# Mutating a minibinder against the hydrogenase maturation factor HypA

The target, HypA from Hyphomicrobiaceae: MHELTIASALVEQVCDHARDRGASRVGSIRIRMGALSGIAKALHFCFPSAAKGTLCDGAVLYIDEVPLTVMCVRCDAIKTPSGHYNFRCPDCGHPTPKVITGREMQLASIELVGADAPPAGAHASAGATDNSLSSQGI

The starting minibinder, 83 residues long: DIDYRFKWFLHQIVQIFKVAFRRARENGDNPSKLKRYYKKFLREEAEEMLEGAEDDPKAYKKVKRIAKKYLKEVKEFFKEQSQ

Folding the sequences together gives this model.
């Protein structure tokens, strides 16, 4: 998996999908993203600029955040770190290198507008046909 | 190394803003809001990283060096783009 930025891969992948379906524009995009609230905030702020002049221009971006959880082998339990930059168990202080959740970066659904866009397949709740933003958009 | 998660997250933030800035330029848009938000945002994230490392002087020093590196990289990026 190579280090592509979420913003460029997202817009390119969604636009390719919309063009394949003959849509005139993208109405909304829903992604599932591992929690660092800072990344989600940055993406929300930057997305209009990244999407401008593309089929994603004006689309609504929904981000479903997945909490960061880690395994503490000393406690033998899953823990929620006290902050997203803390790598130690909040209870015992042991290092927690094993991430259980919080690394997700998935395109969950796309709502298309226009021409051949299927109304049922384009809705967020019904239309998740691609589960990942990362390397699968190559 | 112990904090590659910090590096990975900070790298993603930097790349998100770089992409948005380049797209704004390609579209002939004024990037002033992006530059202002990005500088504020990265400074605030660096402060949170340092707070998370307060109890470990070695980690604190490493985090500070990493944050300074990324702040400098972004500063140079905007400088190059204004020429």
């Amino acid at each position: 998996m190579h280090e592509l930025t979420i913003a460029s891969a997202l817009v390119e992948q969604v636009c390719d999908h919309a063009r394949d379906r003959g849509a005139s524009r993208v109405g909304s995009i829903r992604i599932r993203m591992g929690a660092l609230s800072g990344i989600a905030k940055a993406l929300h702020f930057c997305f209009p600029s990244a999407a401008k002049g593309t089929l994603c221009d004006g689309a609504v971006l929904y981000i479903d955040e997945v909490p960061l959880t880690v395994m503490c082998v000393r406690c033998d339990a899953i823990k929620t770190p006290s902050g997203h930059y803390n790598f130690r168990c909040p209870d015992c202080g042991h290092p927690t290198p094993k991430v259980i959740t919080g690394r997700e970066m998935q395109l969950a659904s796309i709502e298309l507008v226009g021409a051949d866009a299927p109304p049922a397949g384009a809705h967020a709740s019904a239309g998740a046909t691609d589960n990942s933003l990362s390397s699968q958009g190559i | 190394d112990i904090d590659y998660r910090f590096k990975w997250f900070l790298h993603q933030i930097v790349q998100i803003f770089k992409v948005a800035f380049r797209r704004a330029r390609e579209n002939g848009d004024n990037p002033s809001k992006l530059k202002r938000y990005y500088k504020k945002f990265l400074r605030e994230e660096a402060e949170e990283m340092l707070e998370g490392a307060e109890d470990d002087p070695k980690a604190y020093k490493k985090v500070k060096r990493i944050a300074k590196k990324y702040l400098k990289e972004v500063k140079e990026f905007f400088k190059e783009q204004s020429q």

Two binder helices lay across the site. At its center was a target helix bearing Ile39, Ala42, Phe45 and Cys46, with the target's Lys52 toward one end and its loop residues Tyr85 and Phe87 toward the other. All structures and binding outcomes here were computed, not measured.

Each round mutated the template, meaning the best design so far. Residues belong to the binder unless identified as the target's.

Round 1. Tyr38Phe and Glu48Lys were made together in the second helix. Tyr38 had no lasting contact with HypA, while Glu48 rested against target Tyr85. By the model, the variant was more likely to bind, and it became the template. Phe38 stayed out of the interface, and Lys48 still met target Tyr85. Lysine's long, positively tipped chain may suit that aromatic ring, but neither mutation was tested alone.

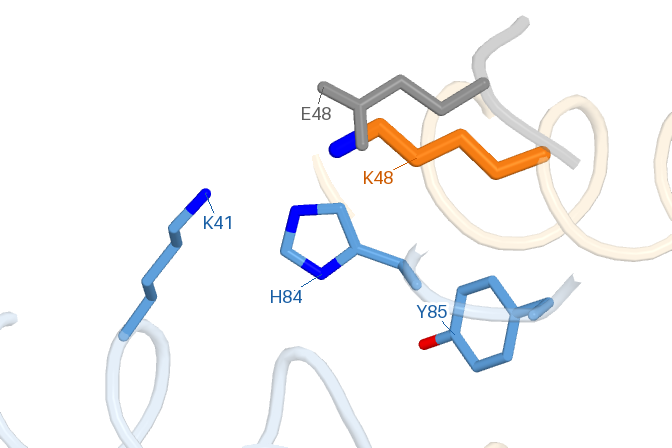
Glu48Lys, with the old side chain in gray, the new one in orange, and target Lys41, His84 and Tyr85 in blue. Here and below, any dashes link polar atoms that lie close in one sampled model; the text goes by what most predictions agree on, which may be fewer bonds.

Round 2. Arg23Gln was paired with Lys48Tyr. Arg23 had touched target Ala50 and hydrogen-bonded to its backbone, and Lys48 had lain on target Tyr85. The model found binding far less likely, so the template stood. The variant could not be placed reliably on HypA. Glutamine may have been too short to replace arginine's bond, though the bulky tyrosine could also have been responsible.

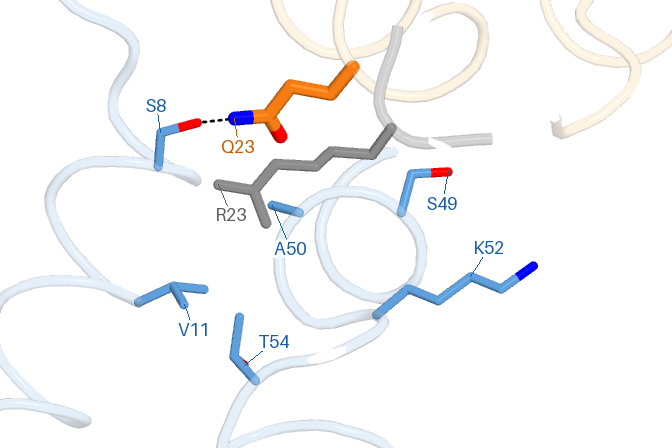
Arg23Gln near target Ser49, Ala50 and Lys52.

Round 3. Phe6Tyr, Phe9Tyr and Ala20Leu altered the first helix. Phe6 had contacted target Tyr85, Phe9 target Leu36 and Ser37, and Ala20 target Cys46. This combination was predicted to be much less likely to bind and was dropped. No dependable structure of the complex emerged. All three side chains grew, so crowding was plausible, as was a cost for burying the new hydroxyls.

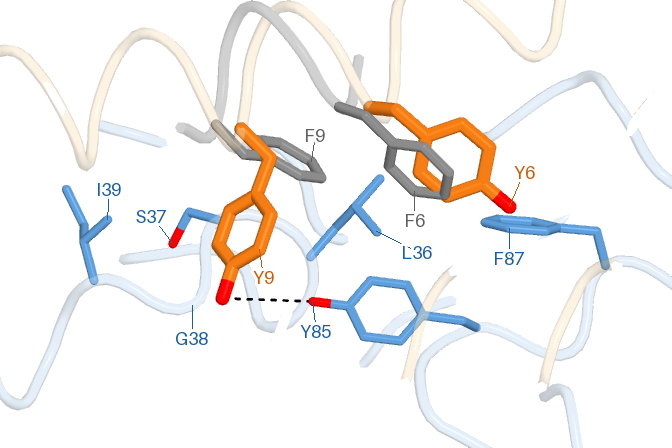
Phe9Tyr and Phe6Tyr with target Leu36, Ser37, Tyr85 and Phe87.

Round 4. Arg5Gln replaced a first-helix arginine that leaned on target Phe87. Binding became less likely in the model, and Arg5 was retained. Glutamine's contacts were uncertain, but arginine's reach or positive charge may have mattered beside this aromatic target loop.

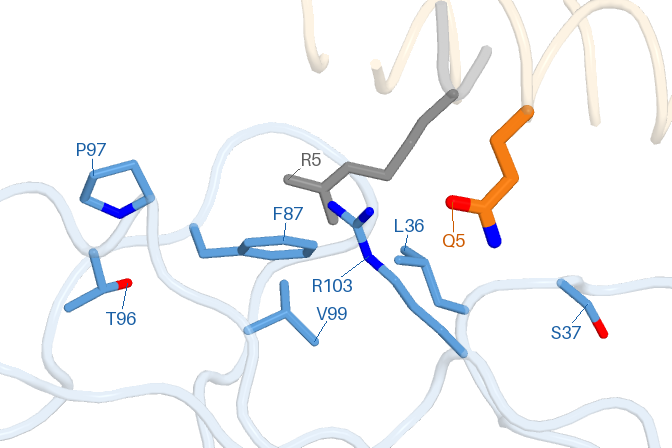
Arg5Gln among target Leu36, Phe87, Thr96 and Val99.

Round 5. Asn27Pro fell at the end of the first helix, where Asn27 touched target Lys52 and hydrogen-bonded to its backbone. The model judged the variant far less likely to bind, and it was discarded. Its position on HypA was unresolved. Proline cannot donate a hydrogen bond and tends to disrupt helices, either of which could explain the loss.

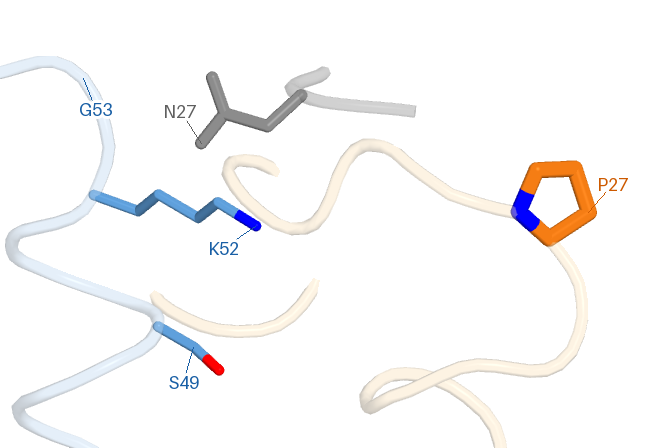
Asn27Pro, with the variant laid onto the earlier design's pose, near target Ser49, Lys52 and Gly53.

Round 6. Tyr37Val changed a second-helix residue that lay against target Phe45. With valine, the design was much less likely to bind, by the model, so Tyr37 stayed. The prediction gave no trustworthy contacts. Valine is short and a poor helix former, and it probably covered the target's ring less well than tyrosine did.

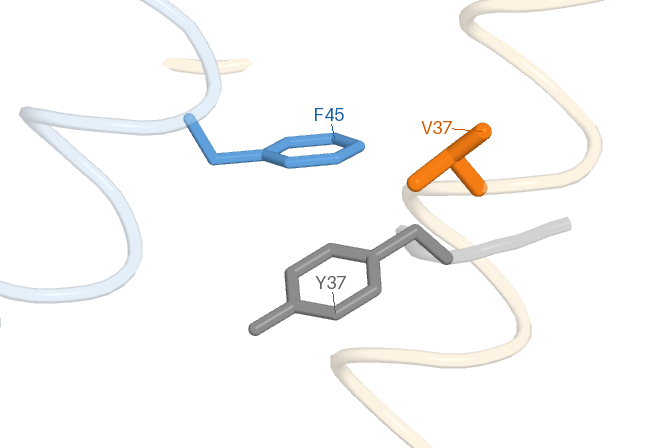
Tyr37Val beside target Phe45.

Round 7. Asn27Glu, Asp29Ser and Lys33Trp spanned the turn between the two helices. Asn27 had bonded to the backbone of target Lys52, Asp29 had formed a salt bridge with that lysine, and Lys33 had grazed target Phe45. The predicted chance of binding fell sharply, and none was kept. The model settled on no clear arrangement. Loss of the salt bridge was one possible cause, inseparable from the other changes.

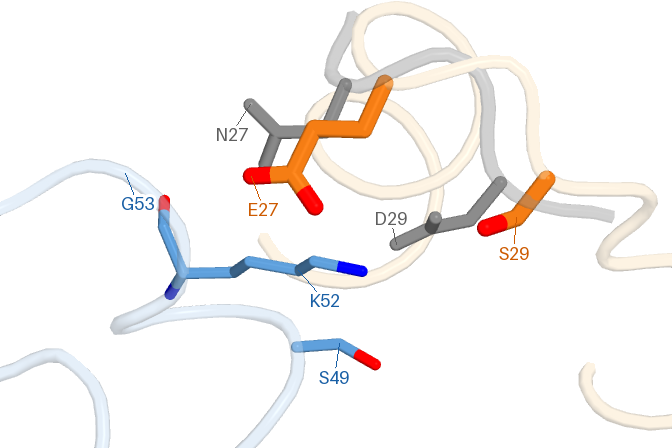
Asn27Glu and Asp29Ser, overlaid on the earlier design's pose, with target Ser49, Lys52 and Gly53.

Round 8. Ala20Met lengthened the first-helix side chain facing target Cys46. By the model, this mutation alone made binding far less likely, and the template kept alanine. Although the complex could not be modelled with confidence, the result suggested that the binder's helix passed too close to HypA here to admit a large residue.

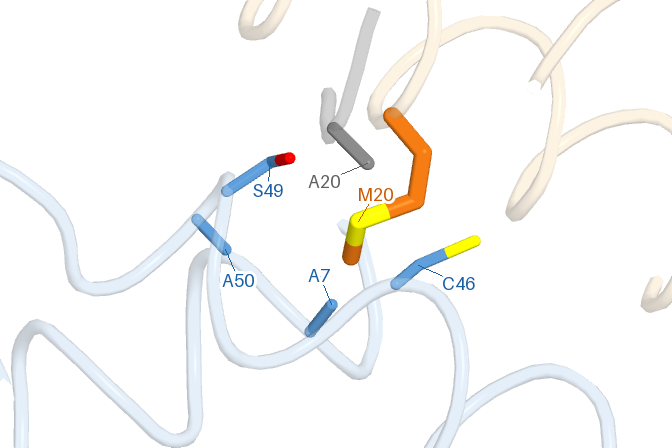
Ala20Met with target Ala7, Cys46, Ser49 and Ala50.

Round 9. Asp55Glu extended a loop residue that touched target Arg88 and formed a salt bridge with it. The variant was about as likely to bind as before, by the model, and the template was unchanged. Glu55 made no persistent contact, which suggested that this peripheral salt bridge had contributed little.

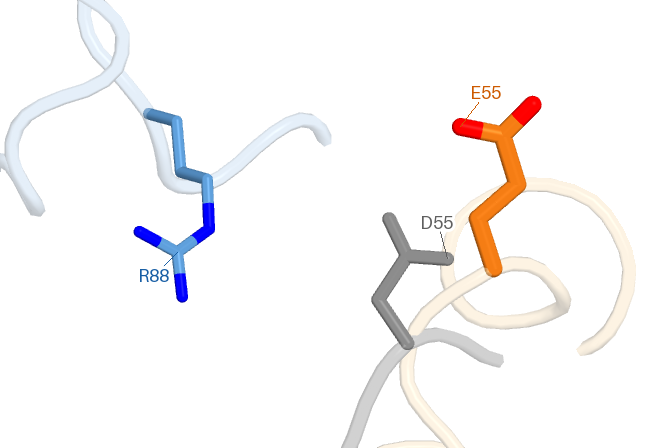
Asp55Glu and target Arg88.

Round 10. Glu45Leu replaced a second-helix glutamate that hydrogen-bonded to target Tyr85. The model rated the design less likely to bind, and it was set aside. Leucine's placement remained unclear, but its side chain cannot form hydrogen bonds, so this spot probably preferred a polar group.

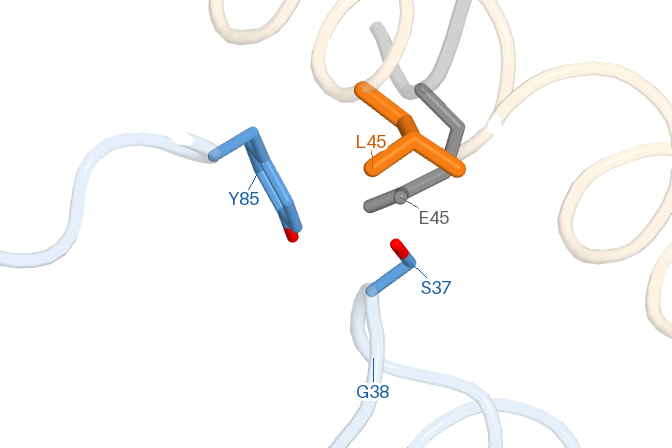
Glu45Leu near target Ser37, Gly38 and Tyr85.

Round 11. Leu34Tyr changed a second-helix residue in contact with target Phe45. The variant was far more likely to bind, by the model, and became the template. Tyr34 reached target Cys46 and Ser49 as well as Phe45, and the binder shifted. Arg5 gained a hydrogen bond to the backbone of target His84, while Arg23's bond to target Ala50 and Asp55's salt bridge were lost. The larger ring probably filled space along the target helix, though the shift may also have helped.

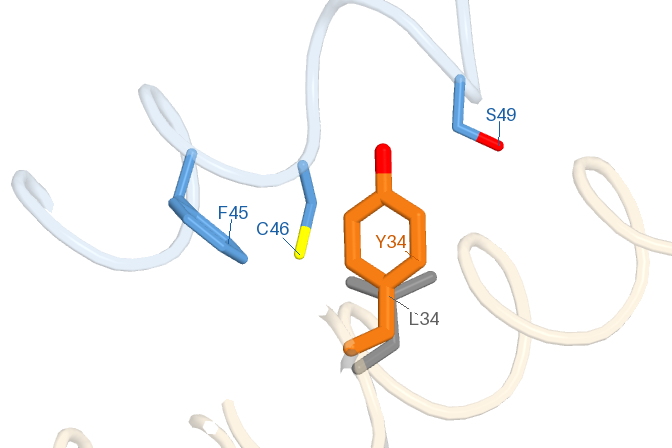
Leu34Tyr with target Phe45, Cys46 and Ser49.

Round 12. Arg5Ile, Tyr37Val and Glu45Asn came together. Arg5 had bonded to the backbone of target His84, Tyr37 had met target Phe45, and Glu45 now lay against target Gly38. Binding was much less likely in the model, and all three were rejected. The binder moved, with Ile5 only brushing target Leu36, Val37 still on target Phe45, and Asn45 hydrogen-bonding to target Tyr85. Tyr37Val had been costly alone on an earlier template and probably contributed again.

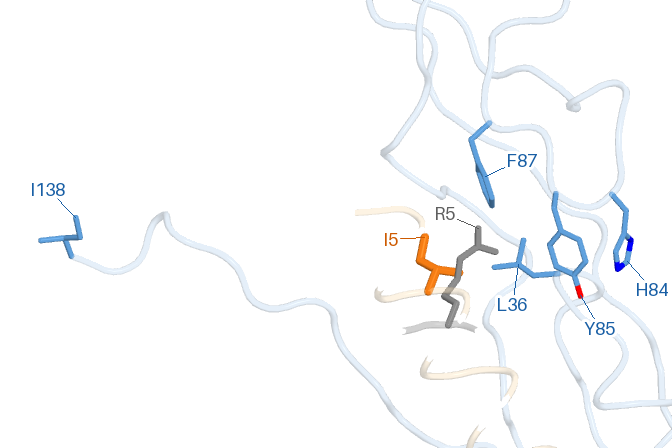
Arg5Ile near target Leu36, His84, Tyr85 and Phe87.

Round 13. Phe9Asn and Val19Phe in the first helix were combined with Glu51Ala in a loop. Phe9 had contacted target Gly38, Val19 had met target Glu3, and Glu51 had skimmed target Gly83, His84 and Tyr85. The model found this design more likely to bind, making it the template. Asn9 hydrogen-bonded to the backbone of target Leu36 and Ser37, Phe19 settled against target Ala7, Ser8 and Ala50, and Ala51 had no regular partner. An amide may suit exposed backbone, and a ring may cover small residues well, but the gain belonged to the set.

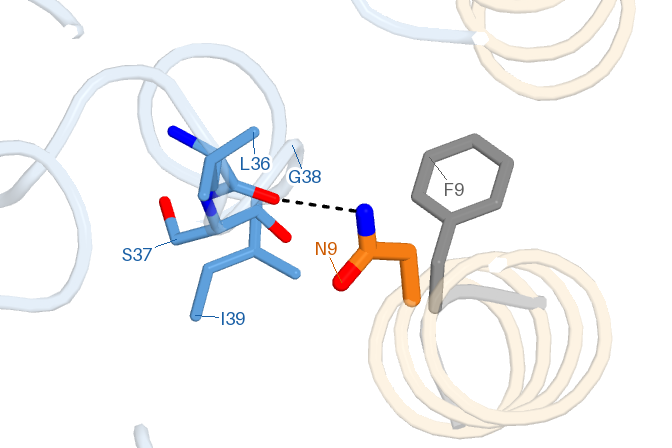
Phe9Asn with target Leu36, Ser37, Gly38 and Ile39.

Round 14. Ile16Phe altered the middle of the first helix, where Ile16 nestled among target Ala7, Ile39 and Cys46. It left the design far less likely to bind, by the model, and was not adopted. Phe16 kept those neighbors and added target Ala42 and Leu43, but the binder was displaced. New hydrogen bonds formed elsewhere, while Trp8 left target Ile6 and Asn9 lost its bond to target Ser37. Despite touching more, the ring may have been too large for the original fit.

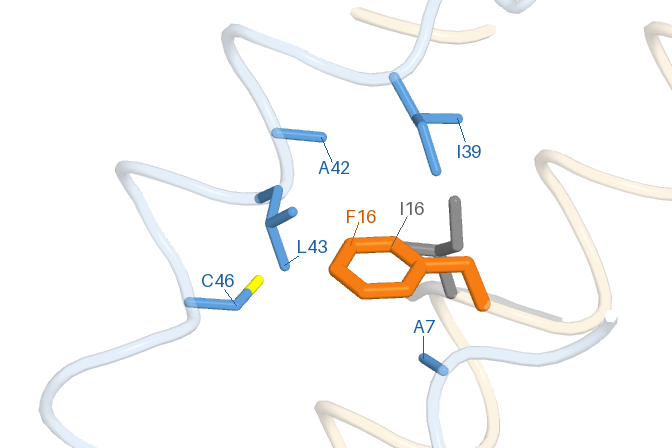
Ile16Phe, with the old binder laid onto the new pose, among target Ala7, Ile39, Ala42, Leu43 and Cys46.

Round 15. Ile13Val, Phe17Trp and Phe41Gln changed residues from both helices that converged on target Ala42. Phe17 also touched target Phe45 and Cys46, and Phe41 target Lys41 and Phe45. The model put the likelihood of binding much lower, and the template remained. No reliable binding geometry was found. Reshaping this hydrophobic cluster and adding a polar group probably spoiled its fit, though no single mutation could be blamed.

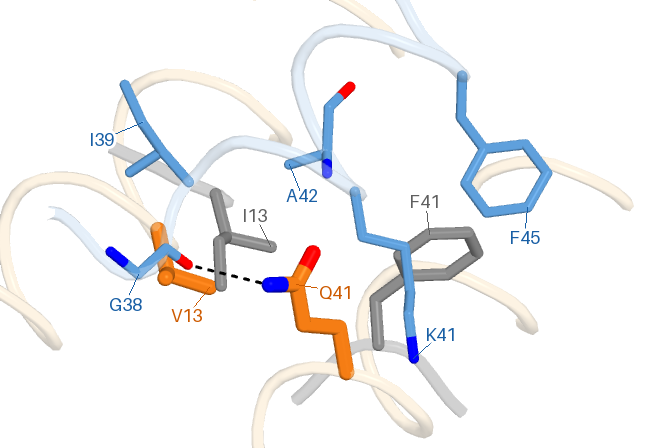
Phe41Gln and Ile13Val with target Ile39, Lys41, Ala42 and Phe45.

Round 16. Ala20Ile, Phe41Tyr and Ala51Ile were tried jointly. Ala20 had touched target Cys46 and bonded through its own backbone to target Ser49. Phe41 had covered target Lys41, Ala42 and Phe45, and Ala51 had no stable contact. The variant was far less likely to bind, by the model, and went no further. Ile20 still met target Cys46 but lacked the backbone bond, and Ile51 reached target Gly83. Tyr41 hydrogen-bonded to the backbone of target Gly38, Lys41 and Ala42 but left target Phe45. Crowding at position 20 would agree with round 8, although the other mutations may have contributed.

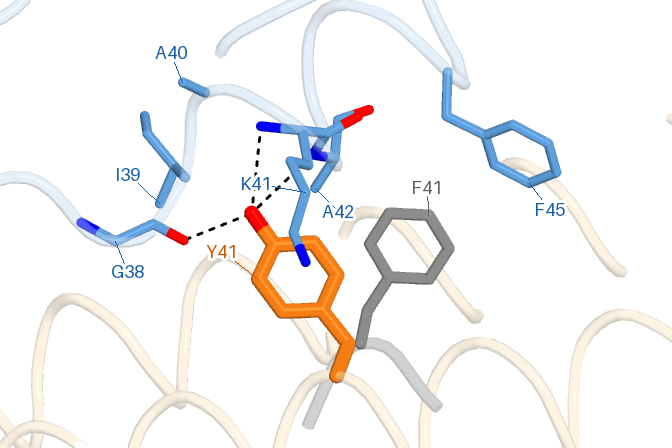
Phe41Tyr near target Gly38, Lys41, Ala42 and Phe45.

Round 17. Ala53Asp changed a loop residue with no consistent contact to HypA. In the model, binding became more likely, and the variant took over as the template. Asp53 hydrogen-bonded to target Asn86, while Asn9 gained contact with target Gly38 and lost its bond to target Ser37. The new polar link at the rim was the likeliest reason for the gain.

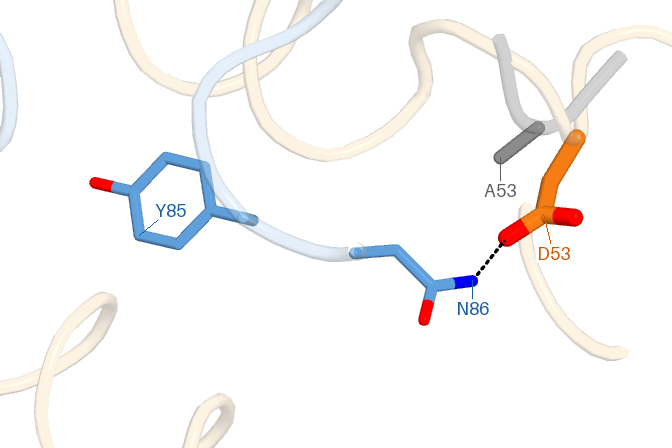
Ala53Asp beside target Tyr85 and Asn86.

The best design overall came from round 17 and carried Phe9Asn, Val19Phe, Leu34Tyr, Tyr38Phe, Glu48Lys, Glu51Ala and Ala53Asp. By the model, it was far more likely to bind than the starting design, and its interface was predicted with confidence.

Its sequence: DIDYRFKWNLHQIVQIFKFAFRRARENGDNPSKYKRYFKKFLREEAEKMLAGDEDDPKAYKKVKRIAKKYLKEVKEFFKEQSQ

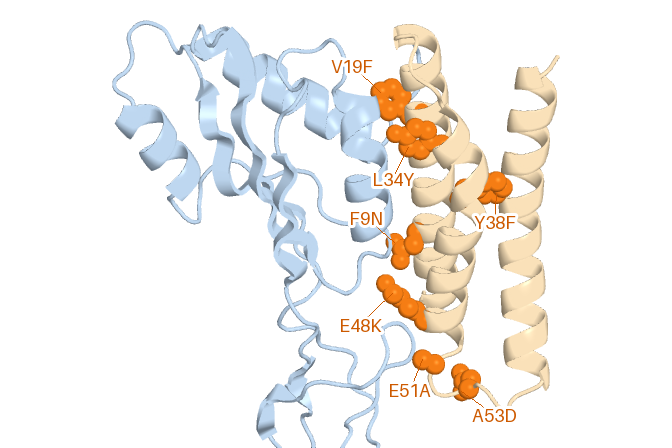
The whole final complex, with HypA in pale blue, the binder in pale orange, and side chains that differ from the start as orange spheres.

Against HypA, the predictions favored a closely fitted hydrophobic center, with binder Ile13, Ile16, Phe17, Ala20 and Phe41 over the target helix running from Ile39 to Cys46. Tyrosines at binder positions 34 and 37, both against target Phe45, fared much better than the smaller aliphatic alternatives. Extra bulk was not favored everywhere, however: position 16 preferred isoleucine to phenylalanine, and every variant that enlarged Ala20 was far less likely to bind in the model.

Around that center, the predictions favored polar side chains. Single mutations supported Arg5, Glu45 and Asp53 beside the target loop of His84, Tyr85 and Asn86, while Asn9, Lys48 and the aromatic Phe19 were supported only in combinations. At the other end, every variant that altered Arg23, Asn27 or Asp29 near target Lys52 fared poorly, though mostly with other mutations present. The clearest things to avoid, by the model, were more bulk at positions 16 and 20, valine at 37, proline at 27, and the loss of the arginine at 5 or the polar group at 45.